Mutating a nanobody against a Ruminococcus SH3 domain-containing protein

The target is an SH3 domain-containing protein from Ruminococcus, possibly a single domain of it.

Target sequence: MLLKAYRLPDEVRQQACLPAYFTFEWVDKTLKVDYCTYLNLRSGPSTDYPILRSVPAVTETHIIAKCTENGWYRVIANGTVAYQCGYYFSNIQ

Starting nanobody: EVQLVESGGGVVQPGGSLRLSCAASGFTISTYLMYWYRQAAGIERELIASIQKRGLLYYVDSVKGRFTISRDNSENTMYLQMNSLRAEDTGLYYCAADSGENPTSGIDYWGQGTLVTVSS

Modelled complex:
Amino acid sequence: MLLKAYRLPDEVRQQACLPAYFTFEWVDKTLKVDYCTYLNLRSGPSTDYPILRSVPAVTETHIIAKCTENGWYRVIANGTVAYQCGYYFSNIQ
Amino acid sequence: EVQLVESGGGVVQPGGSLRLSCAASGFTISTYLMYWYRQAAGIERELIASIQKRGLLYYVDSVKGRFTISRDNSENTMYLQMNSLRAEDTGLYYCAADSGENPTSGIDYWGQGTLVTVSS
Repeated sequence: MLLKAYRLPDEVRQQACLPAYFTFEWVDKTLKVDYCTYLNLRSGPSTDYPILRSVPAVTETHIIAKCTENGWYRVIANGTVAYQCGYYFSNIQ
Repeated sequence: EVQLVESGGGVVQPGGSLRLSCAASGFTISTYLMYWYRQAAGIERELIASIQKRGLLYYVDSVKGRFTISRDNSENTMYLQMNSLRAEDTGLYYCAADSGENPTSGIDYWGQGTLVTVSS
């Protein structure tokens, strides 16, 4: 990201109400994607953030933090930091 | 019936520019998260830019400062201005749409793709 060069269009500068930051609690565990066929990976911790890609069920995922506000997980997937809804995980057997 | 139709792809030299368009029908683009993805040969599709319902922009690092996503709600059309193109930007470029309603449903709609080739 080129912070100095980035400018929001006027329409975007009127953006309401996405949180500027979220609070996270450190977590270090590996779980598997479950209760869905595919789970979206997003650039931030809610469905208001764009989908980067999706992963199928049973994908093993390294969880590195949990959003205290909504239970979304900050994860490492294929070397990339991203966010997934925490409801869709179960323990690996 | 929903359609997303990309246009504007072509062959361009390194350092050149292209402007892609994504014309949407069957829904209002300002009510969806809108995306540009690209796919190089042998690689999975990757997100490159997005515009949220309320207009907040997202870019991956490899295109920041070179690509600009925008939309024209009166034309129901999204654009990608691509400047300073590099060989690694070669690929099939897709527009996509997501209602943002569900963490598991994936992208709701995909276009057919438009090919961008950056070669000397």

Every structure and outcome here comes from a computer prediction, and none has been measured in a laboratory.

The starting binder rests Pro103 and Thr104 of CDR3 against a patch that includes target Cys36, Trp72, Cys85 and Tyr88. The loop's backbone hydrogen-bonds to target Asn40 and Thr47, and its Asp98 forms a salt bridge with target Arg42. Binder Tyr35, Tyr37, Leu47, Ser50 and Tyr58 meet the target stretch from Pro50 to Leu52. Each variant is built on and compared with the template, the best design so far.

1. Introduced into this binder, S105Y is a major setback for predicted binding. Binder Ser105 only grazes target Asn40, and the tyrosine variant cannot be placed reliably. A large ring may not fit this part of CDR3. The template stays unchanged.

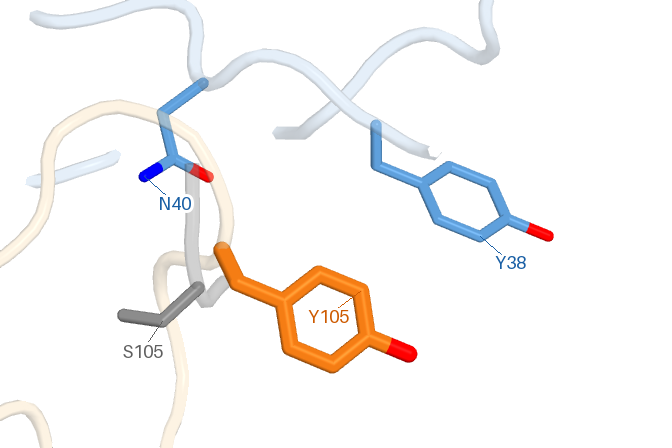
S105Y is shown with the old side chain gray, the new one orange, and target Tyr38 and Asn40 blue. These views use one predicted model apiece and draw its polar contacts as dashes; the discussion ignores those that don't recur across predictions.

2. Predicted binding with Y58H and S105H holds. Binder Tyr58 lies against target Ser43, Pro50 and Leu52, whereas histidine only brushes Pro50 and Leu52. Binder His105 skims target Tyr38 and Asn40, and binder Ser50 loses its packing with target Pro50. The contacts do not explain why these losses are tolerated. Neither mutation is kept.

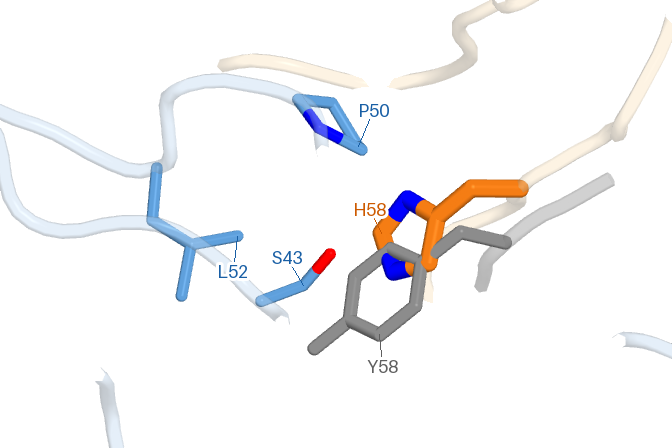
Y58H is shown with target Ser43, Pro50 and Leu52.

3. With G55L, computed binding comes out weaker than for the template. Binder Gly55 in CDR2 has no stable target contact, and the leucine variant's placement is uncertain. Glycine may permit a loop shape that leucine resists, and it stays.

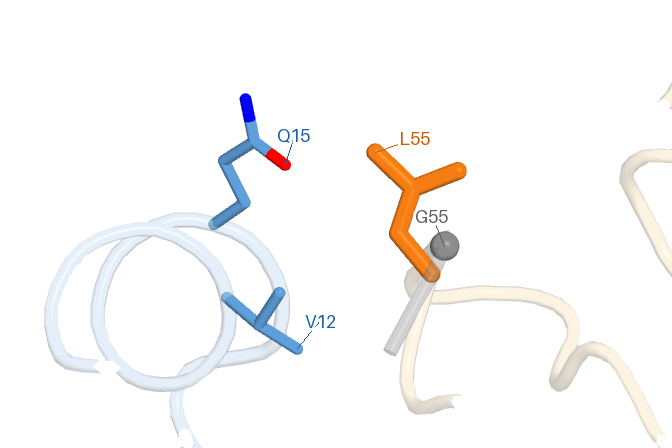
G55L is shown with target Val12 and Gln15.

4. For T104W, the verdict on predicted binding is much worse. Binder Thr104 nestles against target Cys36 and Tyr88, but with tryptophan no dependable arrangement emerges. The double ring is probably too large for the site, and the mutation is dropped.

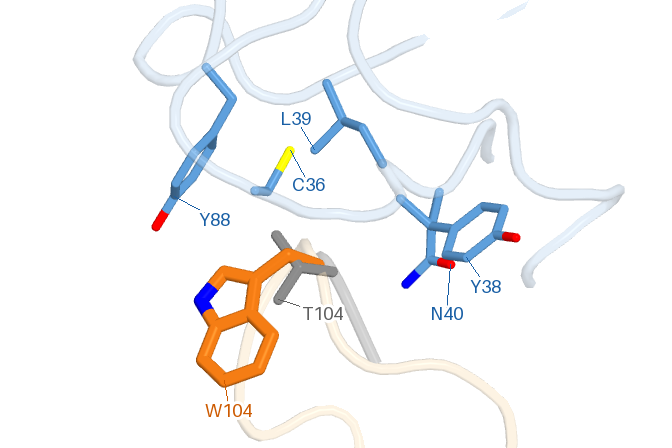
T104W is shown with target Cys36, Tyr38, Leu39, Asn40 and Tyr88.

5. With Y59W, the binder is predicted to bind the target about as tightly. Neither ring makes lasting contact from this CDR2 position, which likely explains the indifference. The template keeps tyrosine.

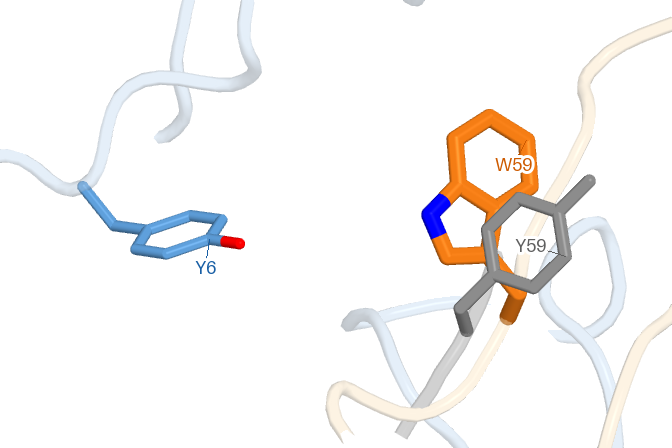
Y59W is shown with target Tyr6.

6. With P103T, modelled binding weakens sharply. Binder Pro103 fits against target Thr47, Trp72, Cys85 and Tyr88 while its backbone hydrogen-bonds to target Asn40. The threonine variant has no trustworthy placement. Proline is retained, and probably contributes both a ring suited to aromatic neighbours and a constrained backbone.

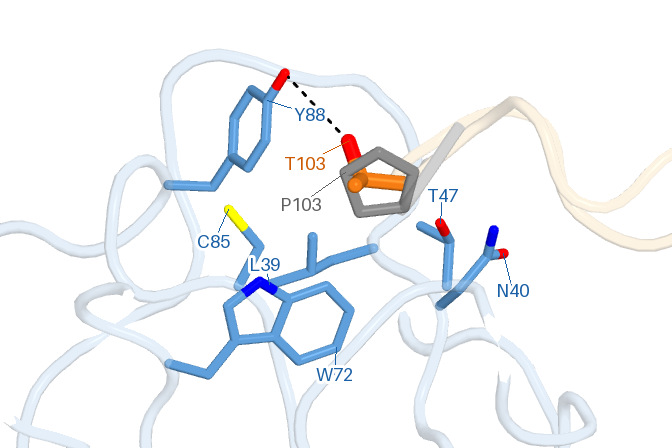
P103T is shown with target Asn40, Thr47, Trp72, Cys85 and Tyr88.

7. Introduced into the template, T104G is a severe setback for expected binding. Glycine removes the side chain that meets target Cys36 and Tyr88, and the complex becomes uncertain. Lost packing or a looser loop could be responsible. Together with T104W, this suggests a preference for moderate size, and threonine stays.

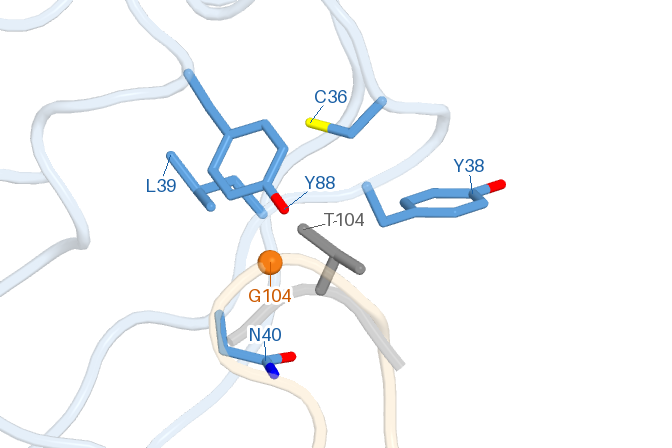
T104G is shown with target Cys36, Tyr38, Leu39, Asn40 and Tyr88.

8. Predicted binding with D98F worsens greatly. Binder Asp98 pairs with target Arg42 and leans on target Ile51, while the phenylalanine variant finds no reliable fit. A bulky, uncharged ring cannot form the salt bridge, a likely cause of the decline. The mutation is discarded.

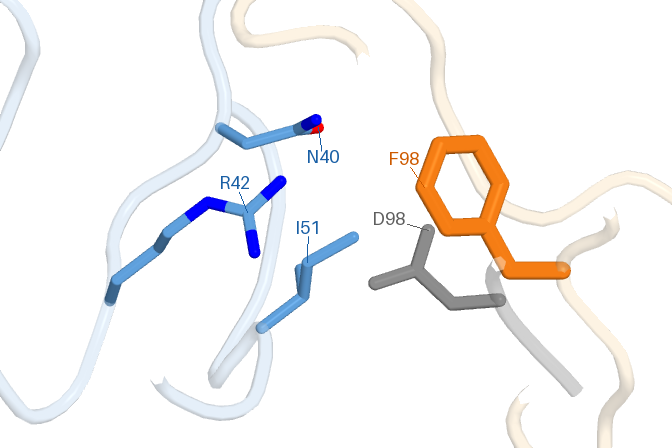
D98F is shown with target Asn40, Arg42 and Ile51.

9. With D98A and T104A, computed binding comes out far weaker than for the template. The pair removes the charge facing target Arg42 and trims the side chain against target Cys36 and Tyr88, leaving the binder's position in doubt. Either mutation or both could be responsible, and neither is kept.

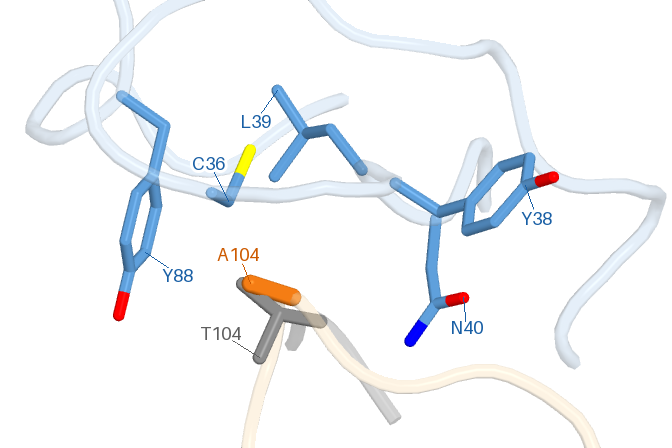
T104A is shown with target Cys36, Tyr38, Leu39, Asn40 and Tyr88.

10. For Y59M, the predicted verdict is steady binding. Like tyrosine and tryptophan, methionine has no persistent target contact here, so binder position 59 seems not to need a ring. The template is still the starting design.

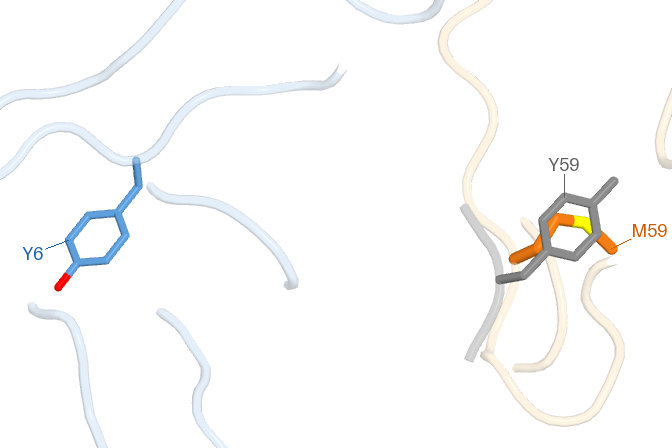
Y59M is shown with target Tyr6.

11. With D98E, the binder is expected to bind the target more tightly. Glutamate preserves the salt bridge to target Arg42 and the packing with target Ile51, and its extra methylene may let the charges meet more comfortably. Binder Ser105 takes over from Gly106 in making a backbone hydrogen bond to target Asn40, while binder Tyr37 loses its bond to the target's Ile51 backbone. This variant becomes the template.

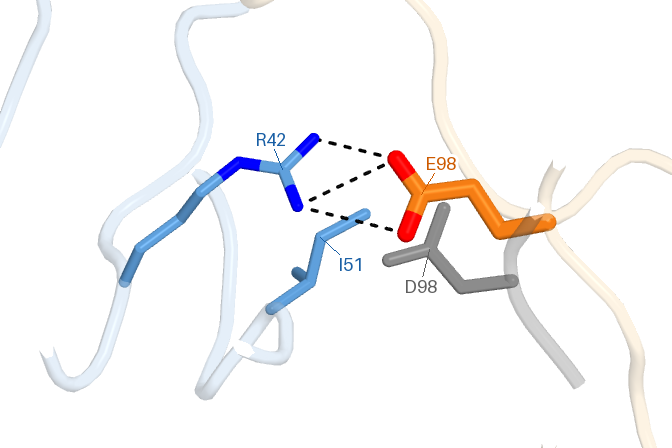
D98E is shown with target Arg42 and Ile51.

12. With E98D and T104V, modelled binding weakens. Aspartate still pairs with target Arg42 but no longer rests on Ile51, while valine meets target Cys36 and Tyr88 as threonine does. Variant 11 makes the shorter acid the likelier cause, though valine is not tested alone. Both mutations are dropped.

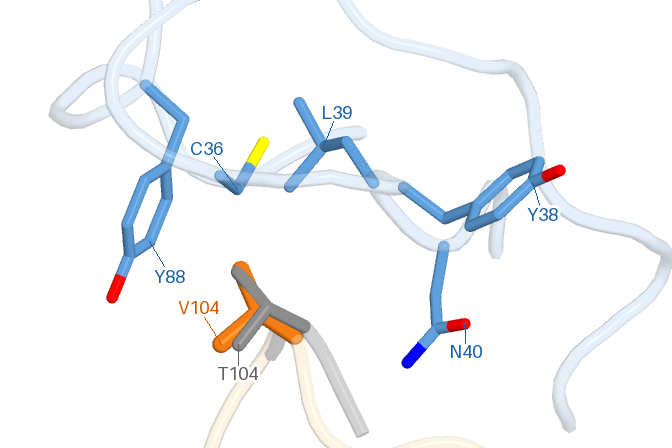
T104V is shown with target Cys36, Tyr38, Leu39, Asn40 and Tyr88.

13. Introduced into this binder, S50H is a large setback for predicted binding. Histidine, like serine, lies against target Pro50, but binder Leu33 parts from target Tyr49 and binder Tyr58 from target Leu52. The larger CDR2 side chain may wedge the surfaces apart. The template is unchanged.

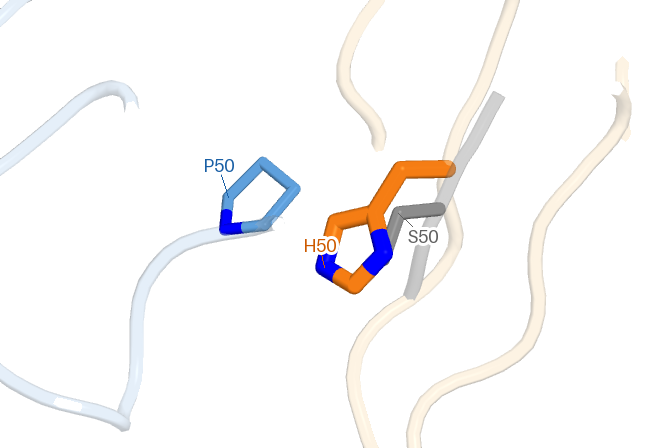
S50H is shown with target Pro50.

14. Predicted binding with S50V and T104I improves. Binder Val50 keeps the contact with target Pro50, and binder Ile104 those with target Cys36 and Tyr88, although binder Gln52 loses a hydrogen bond to the target's Asp48 backbone. Both mutations replace a hydroxyl with hydrocarbon beside largely nonpolar partners, which may help, but this variant cannot separate their effects. Both enter the template.

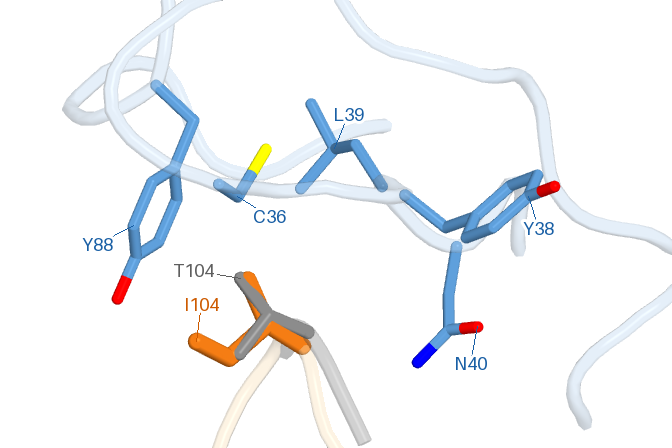
T104I is shown with target Cys36, Tyr38, Leu39, Asn40 and Tyr88.

15. With Y35V, computed binding comes out much weaker than for the template. Binder Tyr35 in CDR1 presses on target Pro50 and hydrogen-bonds to the target's Ile51 backbone. The variant cannot be positioned with confidence, plausibly because valine lacks both the reach and the hydroxyl. Tyrosine stays.

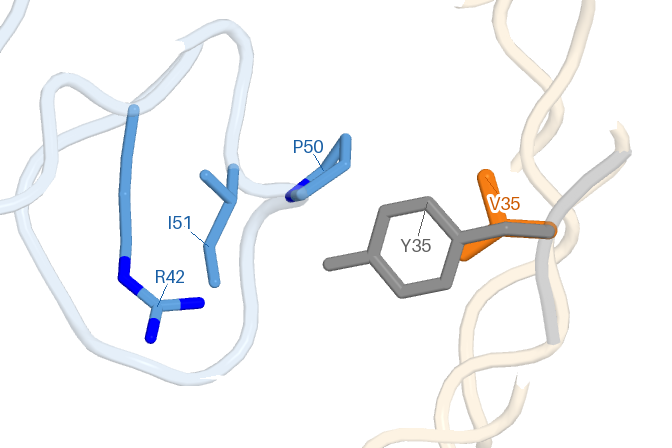
The Y35V variant is laid onto the earlier design's pose, with target Arg42, Pro50 and Ile51.

16. For I104T, the verdict is little change in predicted binding. Either side chain sits against target Cys36 and Tyr88. Because this reversal leaves binder Val50 in place, it points to S50V as the main source of the gain in variant 14. The template keeps Ile104.

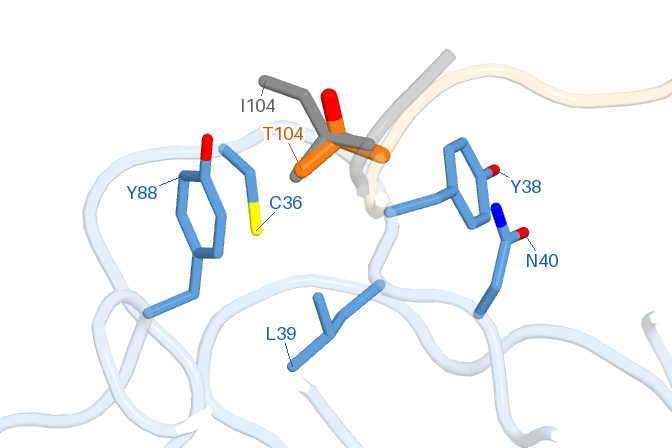
I104T is shown with target Cys36, Tyr38, Leu39, Asn40 and Tyr88.

17. With L57F and G100S, the binder is predicted to bind far less tightly. Binder Leu57 lightly brushes target Glu11 and Gln15, and the backbone of binder Gly100 hydrogen-bonds to target Thr47. The variant yields no dependable complex. Added bulk in CDR2 or a changed CDR3 shape could be at fault, and neither mutation is kept.

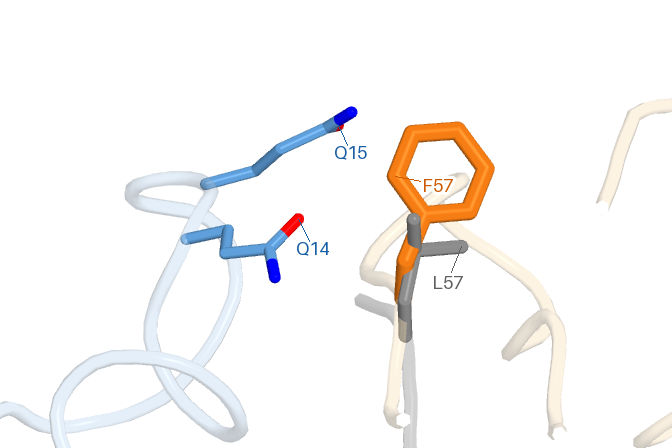
L57F is shown with target Gln14 and Gln15.

18. With E98Y, modelled binding weakens drastically. Tyrosine cannot reproduce the salt bridge from binder Glu98 to target Arg42, and the variant's placement is unreliable. As with D98F, an aromatic ring seems a poor substitute for the acid. Glutamate remains.

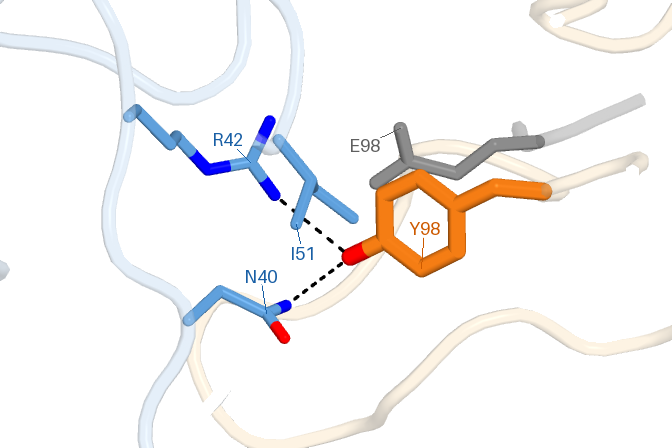
E98Y is shown with target Asn40, Arg42 and Ile51.

19. Introduced into the template, Q52N is an improvement for predicted binding. Binder Gln52 rests against target Pro50, whereas asparagine hydrogen-bonds to the backbone of target Asp48. Binder Arg54 also gains contact with target Leu18. The shorter amide may let CDR2 settle more favorably, and the mutation is kept.

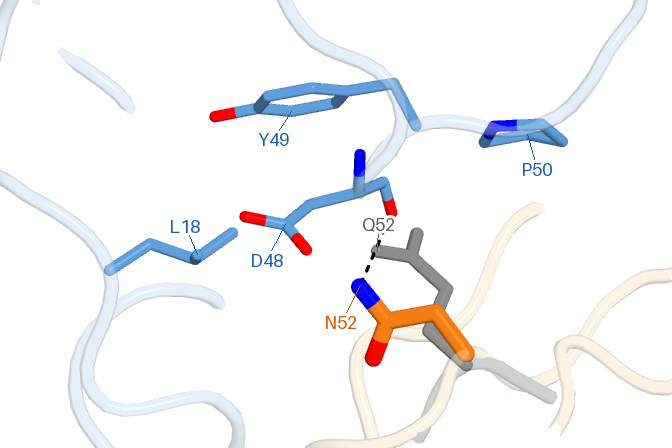
Q52N is shown with target Leu18, Asp48, Tyr49 and Pro50.

The best design is variant 19, carrying S50V, Q52N, D98E and T104I. Its predicted binding is far better than that of the start, with moderate confidence in the modelled interface.

Final sequence: EVQLVESGGGVVQPGGSLRLSCAASGFTISTYLMYWYRQAAGIERELIAVINKRGLLYYVDSVKGRFTISRDNSENTMYLQMNSLRAEDTGLYYCAAESGENPISGIDYWGQGTLVTVSS

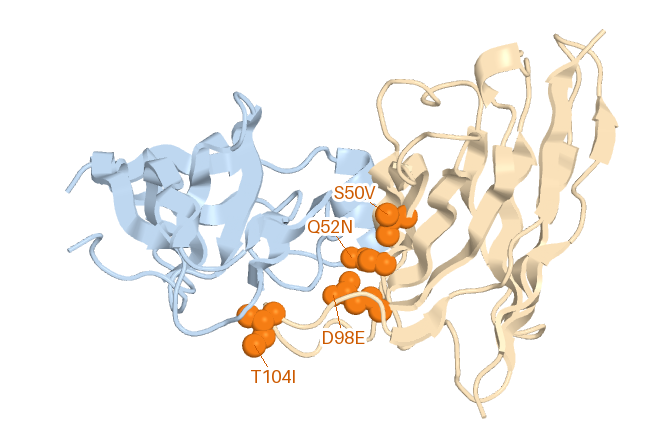
The final complex is shown with the target pale blue, the binder pale orange and the side chains that differ from the start as orange spheres.

Against this target, the predictions favor a closely fitted CDR3. Binder position 98 calls for an acid facing target Arg42, preferably glutamate. Proline at binder position 103 suits the patch around target Trp72 and Tyr88, and position 104 takes a medium, branched side chain, with threonine and isoleucine about equal. The loop's backbone supplies hydrogen bonds to target Asn40 and Thr47.

Around target Pro50, the predictions favor binder Tyr35 for its ring and hydroxyl, a small nonpolar residue such as Val50, and the short amide of Asn52 directed at the target's Asp48 backbone. Binder position 59 tolerates the replacements tried but gains nothing from them. The binder changes to avoid are losing the charge at 98, exchanging Pro103 for threonine or Gly55 for leucine, shrinking Tyr35, and placing histidine at 50, glycine or tryptophan at 104, or tyrosine at 105.